The most distinctive residue at this site is an aspartate, the only acidic side chain in a patch that is otherwise greasy, polar or basic. It belongs to a DUF721 domain-containing protein from Candidatus Kuenenbacteria, and the binder is a nanobody.

Target: MFFTPINSILNKKFRDSPLAERITASLVCEEFDKIMFAVFGEKIVHKAQAMYLNNSVLTIASLSPIISQEIKLHELELIDKVNRKFQGEIVKRLRLLI
Starting binder: QVQLQESGGGLVQAGGSLRLSCAASGSTFGINAMGWYRQAPGKEREQVAGIIGRRLTNYADSVKGRFTISRDNDTVYLQMNSLKPEDTAVYYCAAASKVGEDLSVPYDYWGQGTQVTVSS

Folding the sequences together gives this model.
Amino acid sequence: MFFTPINSILNKKFRDSPLAERITASLVCEEFDKIMFAVFGEKIVHKAQAMYLNNSVLTIASLSPIISQEIKLHELELIDKVNRKFQGEIVKRLRLLI
Amino acid sequence: QVQLQESGGGLVQAGGSLRLSCAASGSTFGINAMGWYRQAPGKEREQVAGIIGRRLTNYADSVKGRFTISRDNDTVYLQMNSLKPEDTAVYYCAAASKVGEDLSVPYDYWGQGTQVTVSS
Repeated sequence: MFFTPINSILNKKFRDSPLAERITASLVCEEFDKIMFAVFGEKIVHKAQAMYLNNSVLTIASLSPIISQEIKLHELELIDKVNRKFQGEIVKRLRLLI
Repeated sequence: QVQLQESGGGLVQAGGSLRLSCAASGSTFGINAMGWYRQAPGKEREQVAGIIGRRLTNYADSVKGRFTISRDNDTVYLQMNSLKPEDTAVYYCAAASKVGEDLSVPYDYWGQGTQVTVSS
């Protein structure tokens, strides 16, 4: 695939390791938070946060019912944006902790 | 597994400030919540402040506006300002790997505690 640079091939052993999986999940959470900030603005920063990624389910903690509702309404858009960044279907569903 | 070490306790006059720190070590990758509890002699242990993830905070009513919890990677802090004699207690750091669906936090790991004494 033309999106697989040469250094990515040389790092295949790292990418398949349990450490790489944990690092990737952390990066997905960080990117998702940035995407939520871009979509919802400053109001999201202290009200919701991506927590962890398990089995393609991204868990979001939310302190605000209004923010939770906004996230649910935009779920497919948010998933699409994060998956484009990681060039794959890394997130399939959101799970909200309310 | 996870070990928690508190520091920063001590004796301070009423109106003063202290900053508590708690460093987590061991298998810390999956820590999803941290918090501070306190226990005064003869009283039940109570939550003072909590932080879910990196920035979602909550506080006991008795400390709102005076205490601030923050987290930097595997270290959690409690900035305590405008201290009162009733804040005298042993302060415990706590950490959890899971956060419940209702945002409840079943803390699994506890520090040994640090004494805070506020003189009048």

Numbers count along each chain as shown, not by an antibody scheme. The aspartate is Asp33, on a target helix. In the starting pose, the binder's Arg54 and Arg55 both paired with it, Leu56 sat in a pocket running from His46 to Leu63, and Glu101 paired with the target's Arg95. Nothing here was measured in a lab: the structures were computed, and each effect was called from a structure prediction model's score for the interface. "The template" means the best design so far, and every step was compared with it.

### Step 1: Arg54Tyr, Arg55Phe, Leu56Phe

These three neighbours sit in CDR2. Arg54 and Arg55 formed salt bridges with Asp33 and bonded to Gln49, Arg55 also reached the backbone of Val45 and Ala48, and Leu56 filled the greasy pocket between His46 and Leu63. Relative to the template, the triple mutation was predicted to weaken the association with the target by a wide margin, so it was dropped. The model settled on no reliable pose, leaving no new contacts to read. A likely reason is that Asp33 lost both positive partners, though the three changes can't be separated.

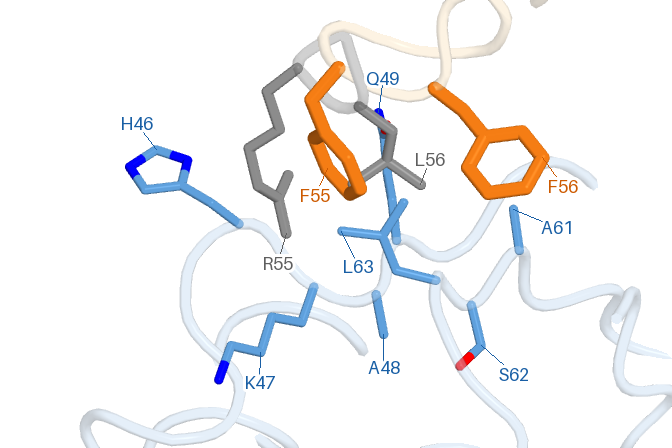
Arg55Phe and Leu56Phe near target residues His46 to Gln49 and Ala61 to Leu63, with the old side chains gray, the new ones orange and the target blue. Here and below, any dashes link polar atoms that lie close in one sampled model; the text counts only contacts that most of the models share.

### Step 2: Arg55Asn

This mutation changed Arg55 alone, with its salt bridge to Asp33 and its bonds to the backbone of Val45 and Ala48. With Arg55Asn on the binder, predicted affinity decreased relative to the template, which stayed in place. The new pose was too uncertain to show what Asn55 touched. Asparagine is shorter and uncharged, so it probably couldn't replace the pairing with Asp33.

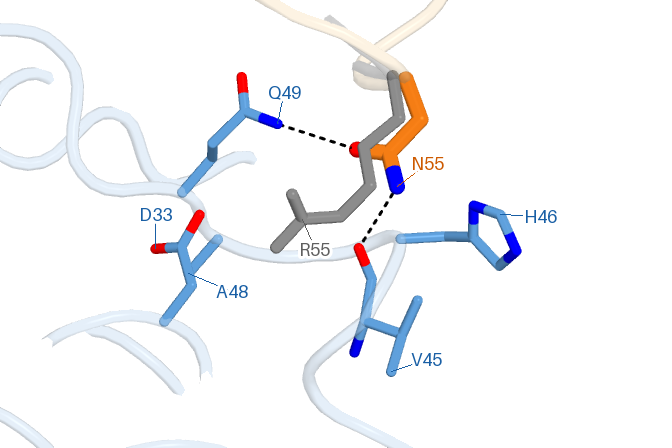
Arg55Asn beside the target's Asp33, Val45, His46, Ala48 and Gln49.

### Step 3: Arg55Lys

Here the same arginine, with the same contacts, became lysine, which keeps the positive charge. If Arg55Lys had gone ahead, the template would have been the better binder of the target, according to the prediction. The template was kept. Lys55 had no dependable pose either. Charge alone was apparently not enough; arginine's larger head group can form more hydrogen bonds, which may be what Lys55 lacked.

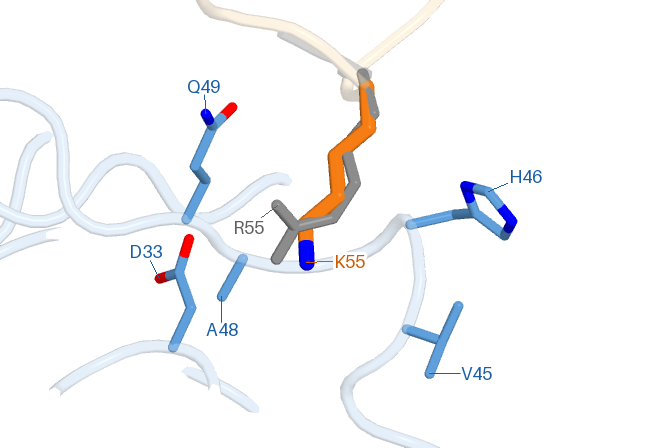
Arg55Lys beside the target's Asp33, Val45, His46, Ala48 and Gln49.

### Step 4: Val99Trp

Val99, in CDR3, rested against the target's Leu97. The Val99Trp variant was predicted to bind the target much worse, and it was set aside. No trustworthy placement came out for Trp99. Tryptophan is greasy too, so the likelier problem was its size.

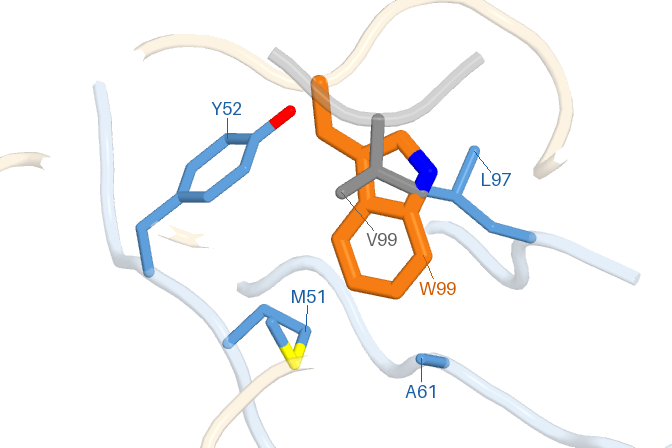
Val99Trp near the target's Met51, Tyr52, Ala61 and Leu97.

### Step 5: Gly53Arg

Gly53, in CDR2, has no side chain and only grazed Gln49 and Met51. Gly53Arg was predicted to weaken binding to the target severely, so the template carried on unchanged. The model couldn't place Arg53 with confidence. One plausible reason is charge crowding, since this put three arginines in a row at 53, 54 and 55.

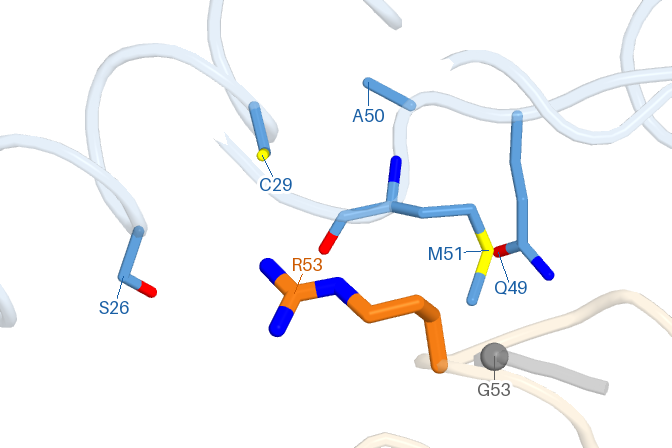
Gly53Arg near the target's Ser26, Cys29, Gln49, Ala50 and Met51.

### Step 6: Ile52Met

Ile52, in CDR2, lay against Met51 on a target strand. Following Ile52Met, the binder was predicted to bind the target less tightly, and the mutation was not kept. The contacts of Met52 could not be read with any certainty. Methionine is about as greasy but longer and floppier, so shape may have mattered here as well as greasiness.

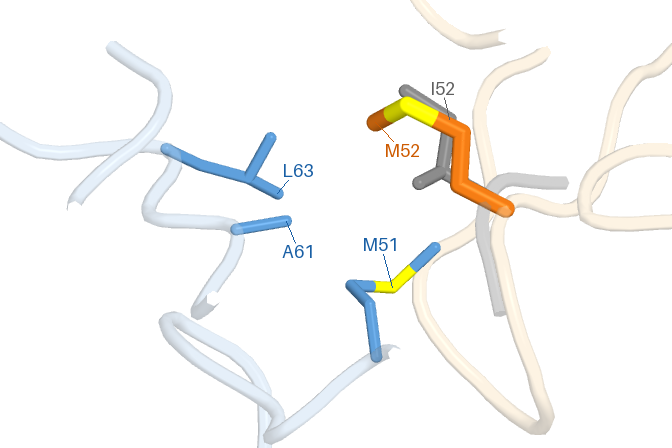
Ile52Met near the target's Met51, Ala61 and Leu63.

### Step 7: Gly100Asn

Gly100, in CDR3, came only marginally near Leu97. Relative to the template, Gly100Asn did not appreciably alter the predicted association with the target, and the template was left as it was. Asn100 had the same faint contact with Leu97. With so little touching the target before or after, a flat result made sense.

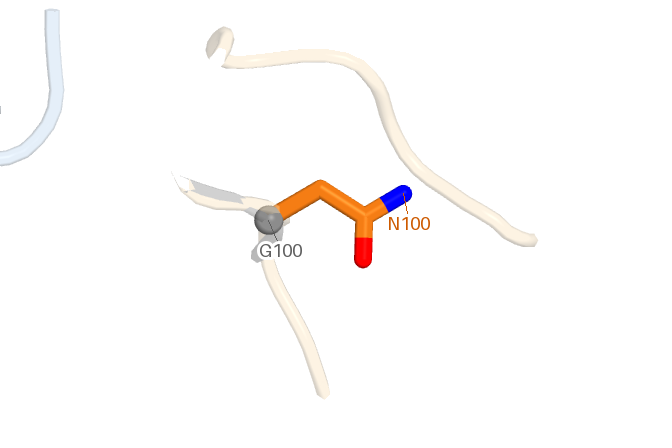
Gly100Asn, with no target residue close enough to be drawn.

### Step 8: Asn58Arg

Asn58, at the far end of CDR2, had no steady contact with the target. With Asn58Arg on the binder, predicted affinity increased relative to the template, and this variant became the new template. Arg58 merely skimmed Leu63, and such a thin contact doesn't explain the gain.

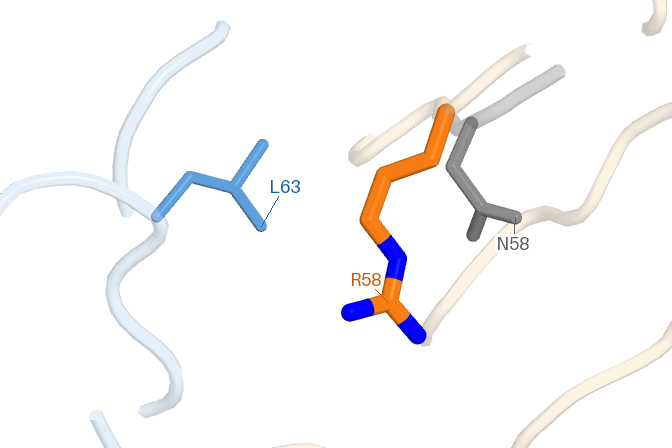
Asn58Arg near the target's Leu63.

### Step 9: Phe29Tyr, Arg54Ser, Gly100Lys

Phe29, in CDR1, lay against Arg22; Arg54 paired with Asp33 and bonded through its backbone to Gln49; Gly100 was just within reach of Leu97. If these three went ahead together, the template was expected to be outperformed as a binder of the target, so all three were carried forward. Tyr29 stayed on Arg22, and Lys100 was still only near Leu97. Ser54 gave up the salt bridge but kept the backbone bond to Gln49 and added a side-chain one. That suits a small polar residue beside a glutamine, but the gain belongs to the set, not to any one mutation.

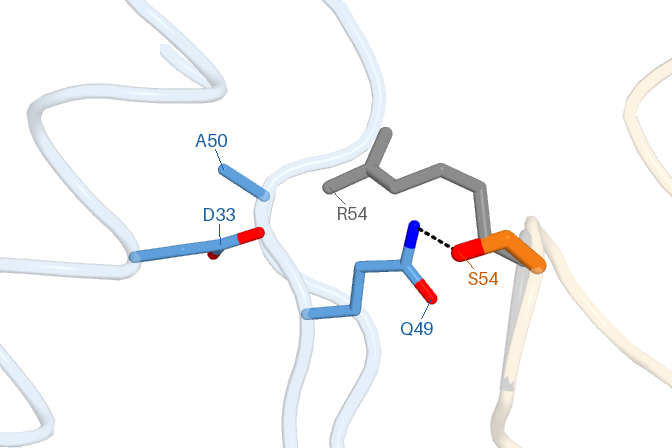
Arg54Ser near the target's Asp33, Gln49 and Ala50.

### Step 10: Ile52Asn

Ile52 was still resting on Met51. The Ile52Asn variant was predicted to bind the target much worse and was rejected. Asn52 had no pose worth interpreting. Putting a polar side chain against a greasy methionine probably cost the contact.

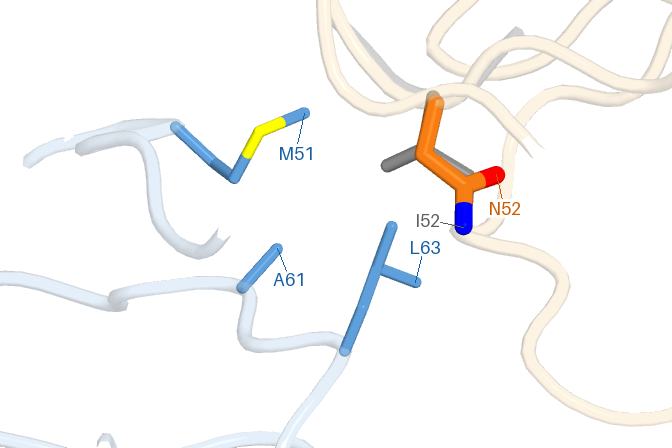
Ile52Asn near the target's Met51, Ala61 and Leu63.

### Step 11: Tyr29Val, Ser54Gln, Glu101Leu

Tyr29 touched Arg22, Ser54 bonded to Gln49, and Glu101 formed a salt bridge with Arg95 plus a backbone-to-backbone bond with Ile98. Together, these mutations were predicted to weaken binding to the target heavily, and the template survived. The interface could no longer be modelled reliably. Losing the negative charge opposite Arg95 may have contributed, but this step can't say how much each change mattered.

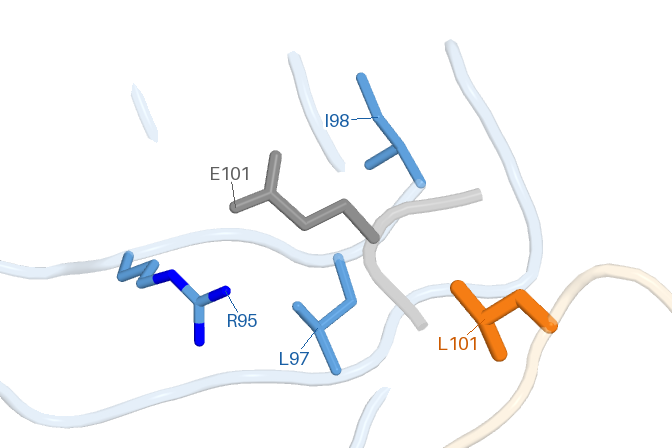
Glu101Leu laid onto the earlier design's pose, near the target's Arg95, Leu97 and Ile98.

### Step 12: Asp102His

Asp102, in CDR3, made only slight contact with Ile98. Following Asp102His, the binder was predicted to bind the target less tightly, so the mutation was discarded. His102 lightly touched Leu97 and Ile98, while Glu101 lost its backbone bond to Ile98 and Leu103 came away from Leu63. The bulkier ring may have disturbed its neighbours.

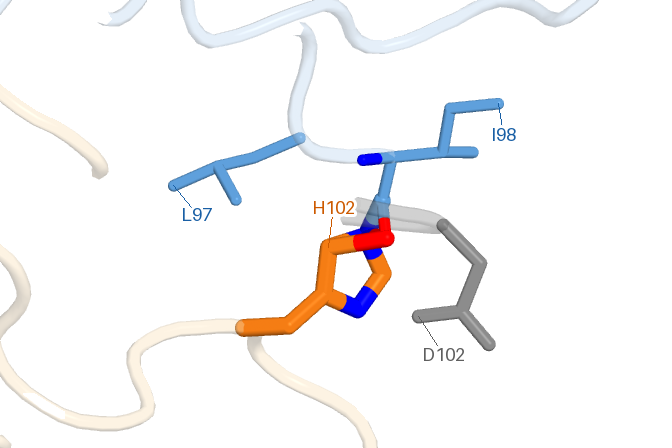
Asp102His near the target's Leu97 and Ile98, with the old binder laid onto the new pose.

### Step 13: Gly53Lys

Gly53 still only grazed Gln49 and Met51, but its neighbour was now Ser54. Relative to the template, Gly53Lys strengthened the predicted association with the target and became the new template. Lys53 lay along Gln49 and Met51, and its side chain bonded to Met51's backbone. Val99 also gained contact with Met51, while Arg55 lost its contact with the side of Val45. A long side chain with a polar tip could plausibly do both jobs, and with Ser54 next door there was less positive charge nearby than in step 5.

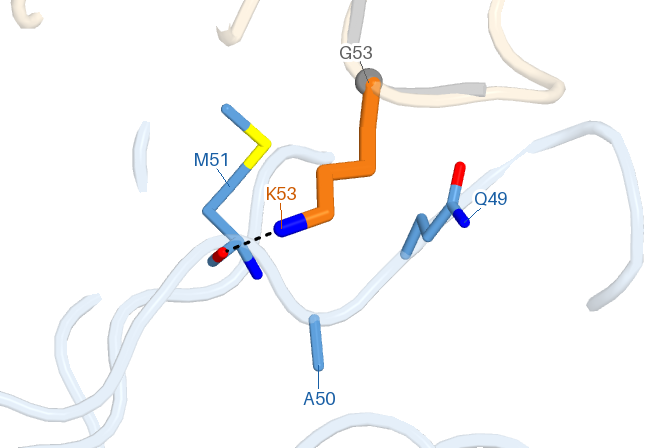
Gly53Lys near the target's Gln49, Ala50 and Met51.

### Step 14: Asp102Glu

This mutation kept the negative charge of Asp102, which sat at the edge of Ile98, and lengthened the side chain. With Asp102Glu on the binder, predicted affinity decreased sharply relative to the template, which was retained. Glu102 could not be positioned reliably. Since the charge was unchanged, the extra length is the likelier culprit.

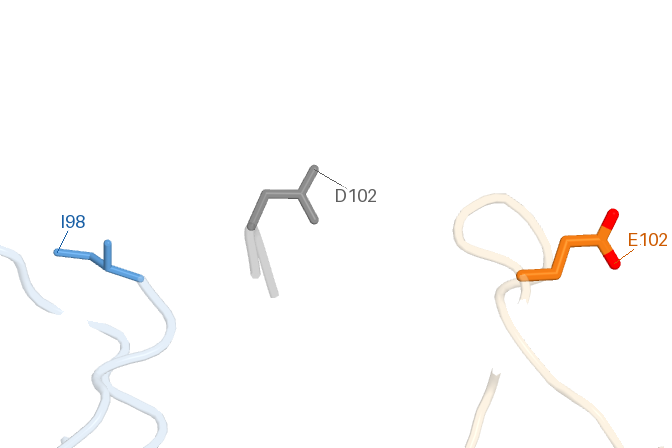
Asp102Glu laid onto the earlier design's pose, near the target's Ile98.

### Step 15: Glu101Leu

This time Glu101, with its salt bridge to Arg95 and backbone bond to Ile98, was changed alone. If Glu101Leu had gone ahead, the template would have been by far the better predicted binder of the target, so the glutamate stayed. No firm pose emerged for Leu101. Leucine can't pair with Arg95, which probably explains much of the loss. It also shows that this mutation alone was enough for a large predicted drop.

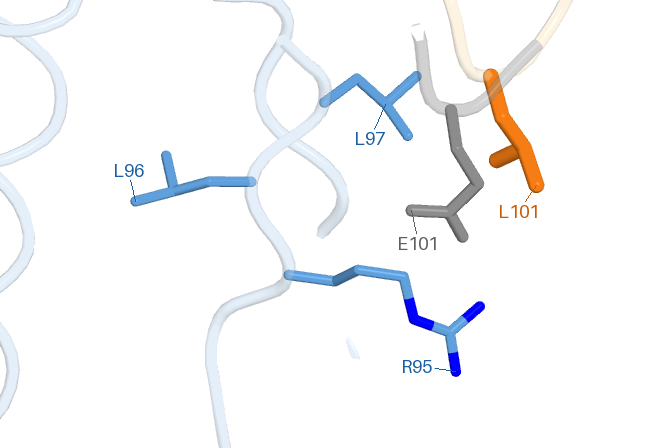
Glu101Leu near the target's Arg95, Leu96 and Leu97.

### Step 16: Tyr29Phe

Tyr29 lay against Arg22, and this mutation removed only its hydroxyl. The Tyr29Phe variant was predicted to bind the target worse, and Tyr29 was kept. Phe29 still covered Arg22, and Leu103 even gained contact with Ala61, so the contacts don't explain the drop. The missing polar group is the obvious suspect, but no more than that.

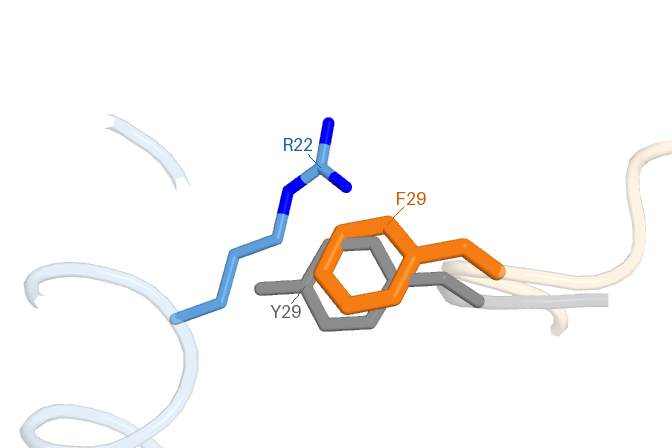
Tyr29Phe near the target's Arg22.

### The design that came out on top

The best design was the one from step 13, carrying Phe29Tyr, Gly53Lys, Arg54Ser, Asn58Arg and Gly100Lys. It was predicted to bind far better than the starting binder, with a confidently modelled interface.

Final binder: QVQLQESGGGLVQAGGSLRLSCAASGSTYGINAMGWYRQAPGKEREQVAGIIKSRLTRYADSVKGRFTISRDNDTVYLQMNSLKPEDTAVYYCAAASKVKEDLSVPYDYWGQGTQVTVSS

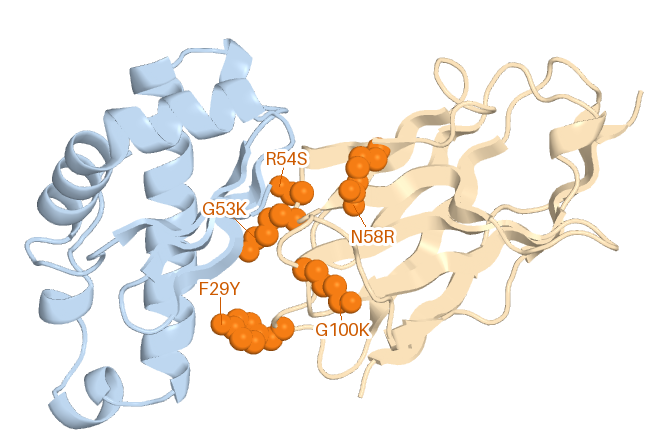
The whole final complex, with the target pale blue, the binder pale orange and the side chains that differ from the start shown as orange spheres.

### What this target wants from a binder

The predictions favor an arginine at 55 to meet Asp33, since neither asparagine nor lysine could stand in, and a glutamate at 101 to meet Arg95. They favor isoleucine at 52 against Met51, and a compact greasy residue such as valine at 99, where tryptophan was too much. Leu56 and Leu103 fill the greasy surface around Leu63, but Leu56 was changed only alongside others and Leu103 never was, so keeping them is the cautious choice.

Around that core, lysine at 53 looked good beside Ser54, whereas arginine there looked poor beside Arg54. Tyrosine beat phenylalanine at 29 in the later template, and arginine at 58 helped for reasons the contacts don't show. Serine at 54 and lysine at 100 arrived as part of a winning set, so their own shares are unknown. Avoid swapping out Asp102, even for glutamate, and avoid removing the charges that face Asp33 and Arg95 or putting polar groups against Met51.